The target is a DUF985 domain-containing protein from Parvularculaceae: MRQLTAEDVIAEFRLLPHPFDGWYARIETSVAHPVRYHYLIRSGEYAAWHRTGGRLVVTHIDGAPLTLTLSDGGRATRSHILHESREHSCMVEDTEWRTWESLGHWSLMIVSAERKSHFLRWSLAPDDWHPEPG

The starting binder is a nanobody, numbered sequentially along its chain: EVQLAESGGGLVEPGGSLRLSCAASGRTFSDLIMGWGRQAPGKQRELVATITTDGGTRYVDSVKGRFTISRDNAKNTVYLQMNSLKPEDTAVYYCNAAWESEDGELEQSWGQGTQVTVSS

All structures and binding outcomes here are computer predictions, not measurements.

With T50M, predicted binding to the target appears diminished. The binder's T50, in CDR2, hydrogen-bonds to the backbone of target P19 and rests against P19 and F20. Methionine is longer and has no hydroxyl, so it may fit poorly here, though the mutant cannot be placed reliably enough to tell. The starting design remains the running best.

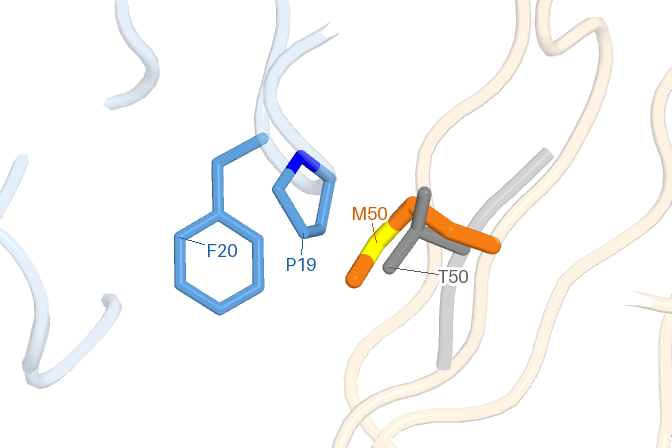
T50M beside target P19 and F20, with the old side chain in gray, the new one in orange and target residues in blue. These views use one predicted model apiece and draw its polar contacts as dashes; the description keeps to bonds found in a majority of the models.

In the L106P mutant, the modelled interaction is greatly weakened. L106, in the binder's CDR3, sits against a hydrophobic patch formed by target P19, Y24 and L120. No dependable pose emerges with proline, which probably both shortens the side chain's reach and constrains the loop.

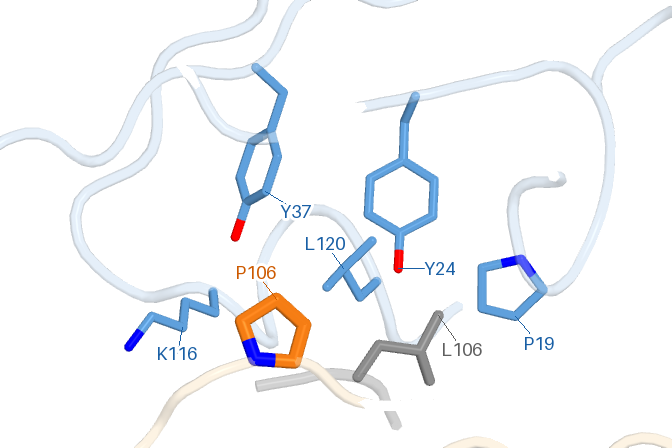
L106P with target P19, Y24, Y37, K116 and L120.

G104D is predicted to leave complex formation about the same. The CDR3 glycine only grazes target K116, S117 and L120, while aspartate forms a salt bridge with target R115. An exposed charge pair may gain little over contact with water, and the substitution is not kept.

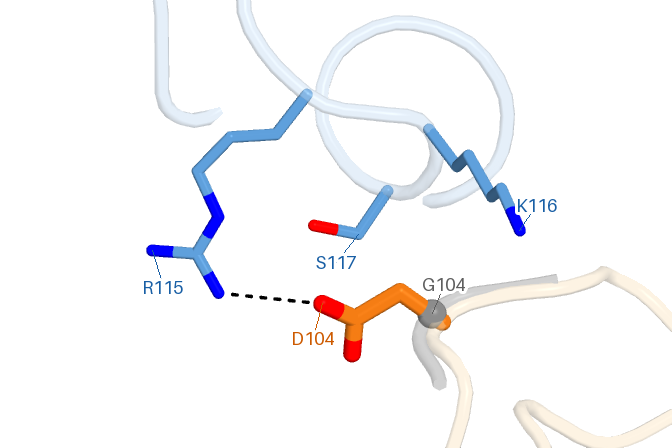
G104D with target R115, K116 and S117.

Computationally, the binder carrying L106V binds far less favorably than the running best, and its position on the target is uncertain. Valine is still hydrophobic, but it is shorter and branches closer to the backbone. This suggests that target P19, Y24 and L120 call for the right shape as well as a greasy surface.

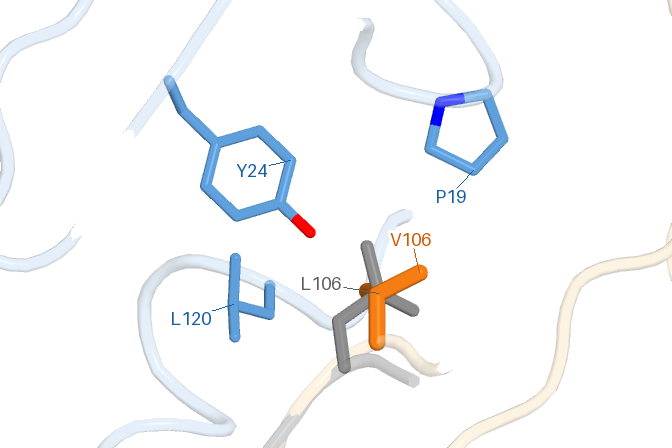
L106V with target P19, Y24 and L120.

According to the structural model, I33D+R58T+L106K sharply decreases binding. In the running best, CDR1's I33 touches target F20, while CDR2's R58 forms a salt bridge with target D21 and hydrogen-bonds to the backbones of F20 and Y46. The mutant removes that arginine, puts charges at two hydrophobic contacts and finds no convincing pose. Any of the three substitutions could be responsible.

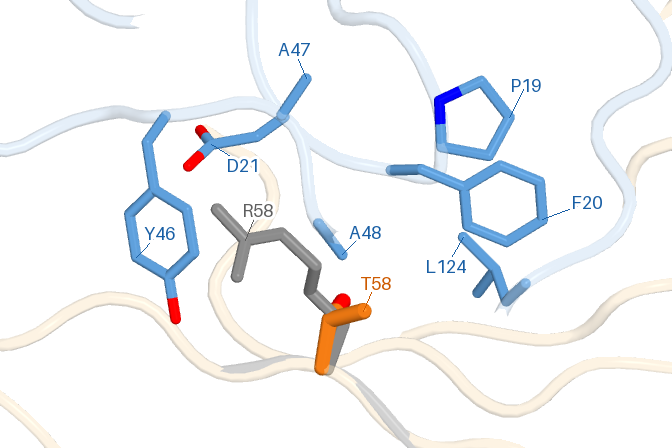
R58T, with the mutant laid onto the earlier design's pose, near target F20, D21 and Y46.

Next is the binder carrying L106N, which is predicted to fall far short of the running best. Asparagine is close to leucine in size, but its polar amide is presumably a poor partner for target P19, Y24 and L120. There is no trustworthy bound structure to confirm this.

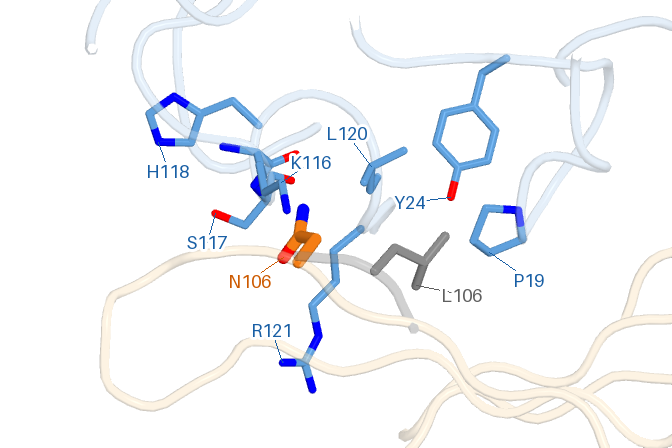
L106N among target residues including P19, Y24 and L120.

In the presence of I33L+T53Y, computed binding appears reduced. Leucine reshapes the binder side chain that meets target F20, and tyrosine adds bulk at a CDR2 position that had no consistent contact. The mutant's placement is unclear, so the contacts cannot say which matters.

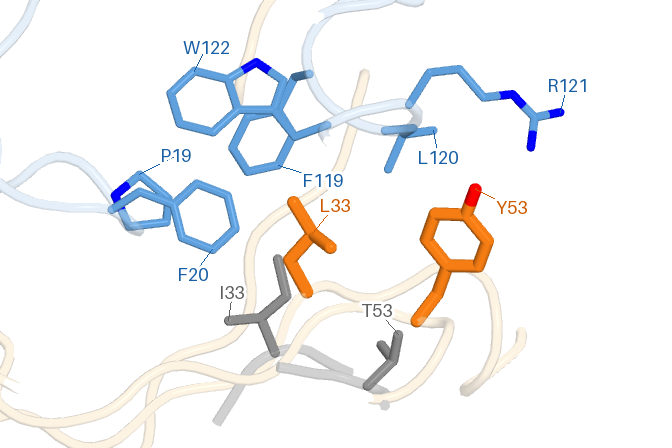
I33L+T53Y with target P19, F20 and the stretch from F119 to W122.

In the G56I+T57L+E100L mutant, the predicted interaction is strengthened. Binder G56 had no stable contact, whereas isoleucine reaches target L124. Binder position 57 only brushes target D127, before and after. In CDR3, E100L gives up a salt bridge with target R121 and lies against both L120 and R121.

Elsewhere, binder T50 loses contact with target F20, and binder R58 loses its hydrogen bond to target Y46. Added hydrophobic contact plausibly outweighs these losses, though no single substitution can take the credit. All three carry forward into the new running best.

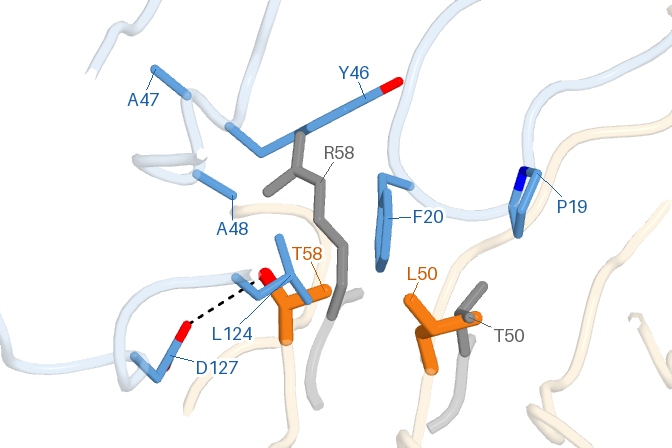
R58T+T50L with target P19, F20, Y46 and L124.



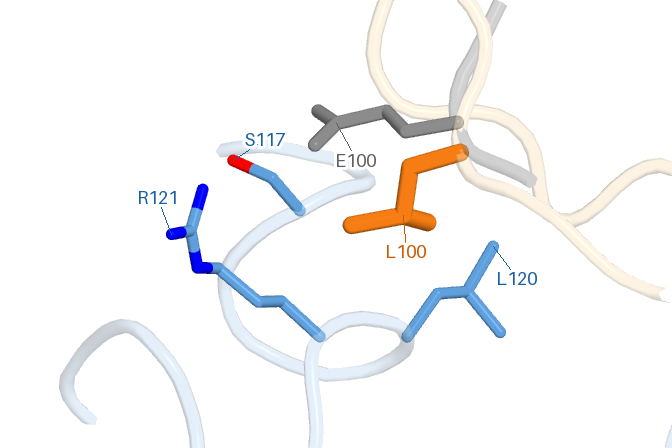
E100L with target S117, L120 and R121.

That comparison is against the starting design, because the mutant tried just before it, T50L+R58T, is predicted to bind far more weakly and is not kept. It removes the two CDR2 side chains that hydrogen-bond to the target backbone at P19, F20 and Y46, along with the salt bridge to target D21. Losing these polar anchors may be why it has no reliable pose.

Made on the new running best, I33S+D103S+L106Q is expected to strongly disfavor complex formation. Binder I33 had touched target F20, and binder D103 had paired with target K116, and serine is small and uncharged. Glutamine brings another polar side chain to the hydrophobic patch. The mutant does not dock convincingly, and the three effects cannot be separated.

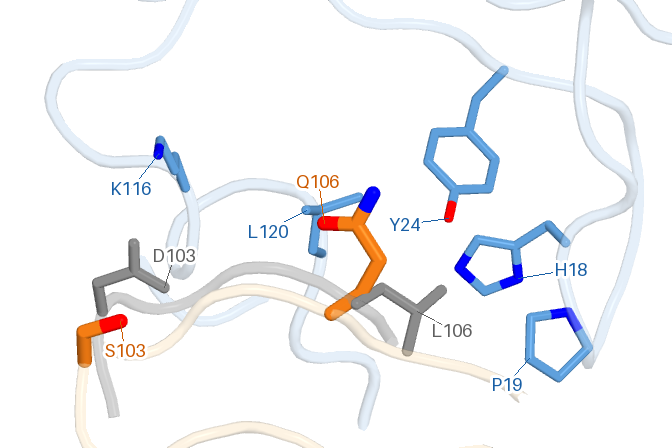
D103S+L106Q, with the mutant laid onto the earlier design's pose, near target P19, Y24, K116 and L120.

Computationally, the binder carrying L106G binds much less favorably than the running best. Leucine contacts target P19, Y24 and L120, and its backbone hydrogen-bonds to Y24. Glycine retains only a glancing contact with L120, suggesting that the leucine side chain also helps hold the loop in place.

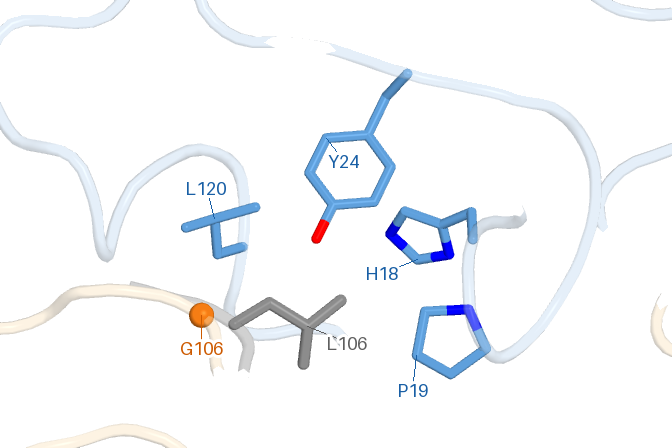
L106G with target H18, P19, Y24 and L120.

According to the structural model, E105Y increases binding. The CDR3 glutamate formed salt bridges with target R26 and K116. Tyrosine instead lies against target R26, V35 and Y37 and hydrogen-bonds to the backbone of I27. A broad ring with a polar tip seems to suit this surface better than a charge does.

Other contacts adjust too. Binder L106 trades target L120 for H18 and gains a backbone hydrogen bond to target Y37, binder R58 gains a salt bridge with target D127, and binder L47 loses target P19. This mutant becomes the running best.

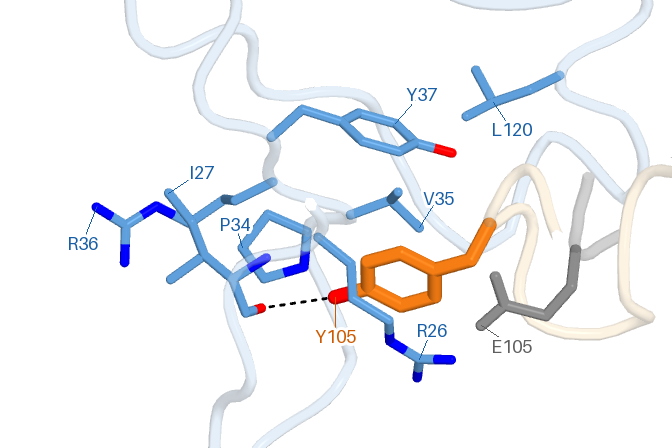
E105Y with target R26, I27, V35 and Y37.

The binder carrying G104D+L106Y underperforms the running best in predicted binding. Binder G104 made a backbone hydrogen bond to target Y37, while aspartate leans on target K116. Tyrosine at 106 keeps target H18 and P19 and reaches L120, but loses leucine's packing against Y24 and the backbone bond to Y37. The pose shifts, perhaps to accommodate the larger ring, and binder T50 and Y105 lose their hydrogen bonds to the target backbone.

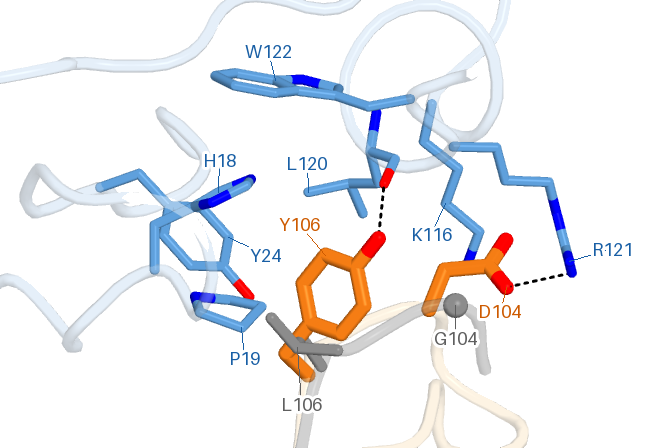
G104D+L106Y, with the old binder laid onto the new pose, near target H18, P19, Y24, K116 and L120.

With L100E+G104D, modelled binding appears enhanced. Binder position 100 returns to glutamate, keeping contact with target L120 but not F119. D104 exchanges glycine's backbone bond to target Y37 for a hydrogen bond to target H33 and a salt bridge with R115. Binder Y105 also gains a hydrogen bond to the backbone of target R36.

G104D alone made little difference earlier, so the gain may depend on the neighboring tyrosine, the restored glutamate or both. Both substitutions enter the running best.

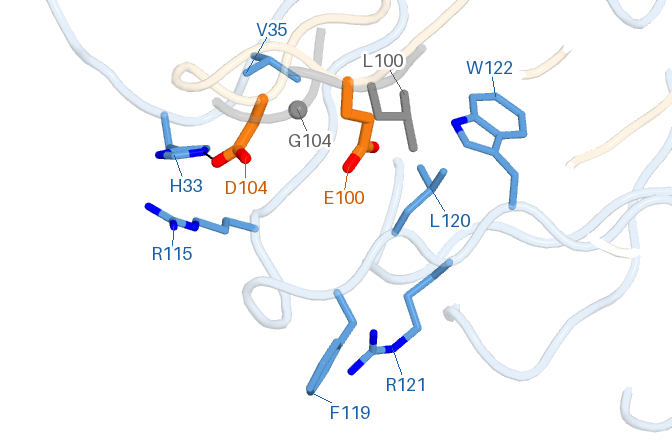
L100E+G104D with target H33, R115, F119 and L120.

In the D104E+Y105M mutant, the predicted interaction is weakened. The longer glutamate still hydrogen-bonds to target H33, but touches K116 instead of pairing with R115. Methionine lies against target Y24, R26 and V35, yet cannot make tyrosine's hydrogen bonds to I27 and R36. Binder L106 also loses its backbone bond to target Y37, and binder E107 its salt bridge with target R26. These lost polar contacts may together explain the decline.

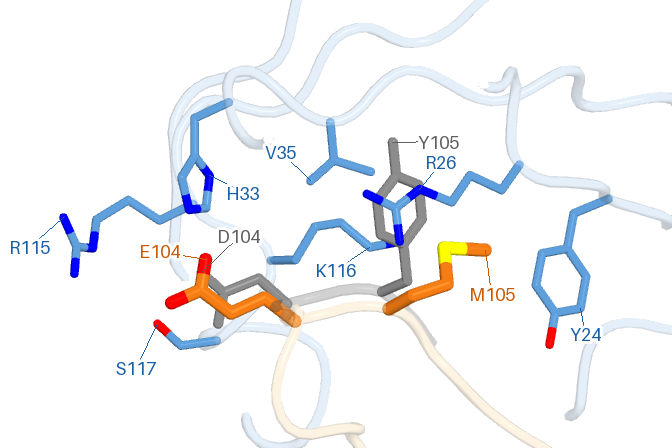
D104E+Y105M with target Y24, R26, H33, V35, R115 and K116.

The best design overall carries G56I+T57L+G104D+E105Y. It is predicted to bind far better than the start, with moderate confidence in its interface: EVQLAESGGGLVEPGGSLRLSCAASGRTFSDLIMGWGRQAPGKQRELVATITTDGILRYVDSVKGRFTISRDNAKNTVYLQMNSLKPEDTAVYYCNAAWESEDDYLEQSWGQGTQVTVSS

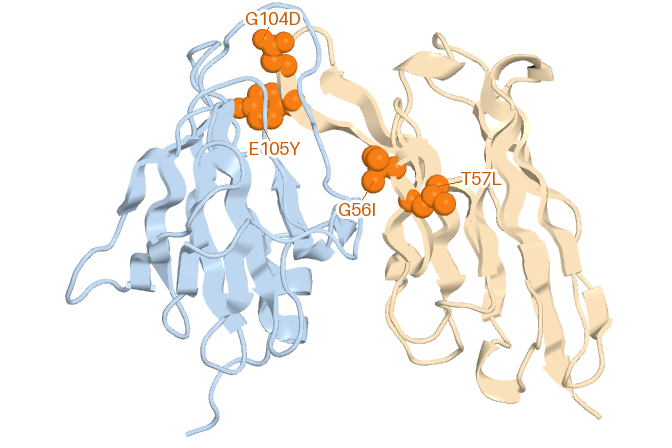
The final complex, with the target in pale blue, the binder in pale orange and side chains that differ from the start as orange spheres.

The predictions favor a binder anchored by leucine at 106, against target H18, P19 and Y24. Every mutant that replaces it fares worse, whether the new side chain is smaller, polar or aromatic. Beside it, they favor tyrosine at 105, covering target R26, V35 and Y37 while bonding to the target backbone. In that setting, aspartate at 104 suits target H33 and R115, and position 100 need not be hydrophobic.

Outside CDR3, the predictions favor keeping T50 for its hydrogen bond to target P19. Mutants with several substitutions give more tentative support to I33 against target F20, R58 paired with target D21 and D127, and isoleucine at 56 against target L124 and P126. The changes to avoid are swapping T50 for a larger hydrophobic residue, stripping the polar contacts from positions 104 and 105 and, above all, replacing L106.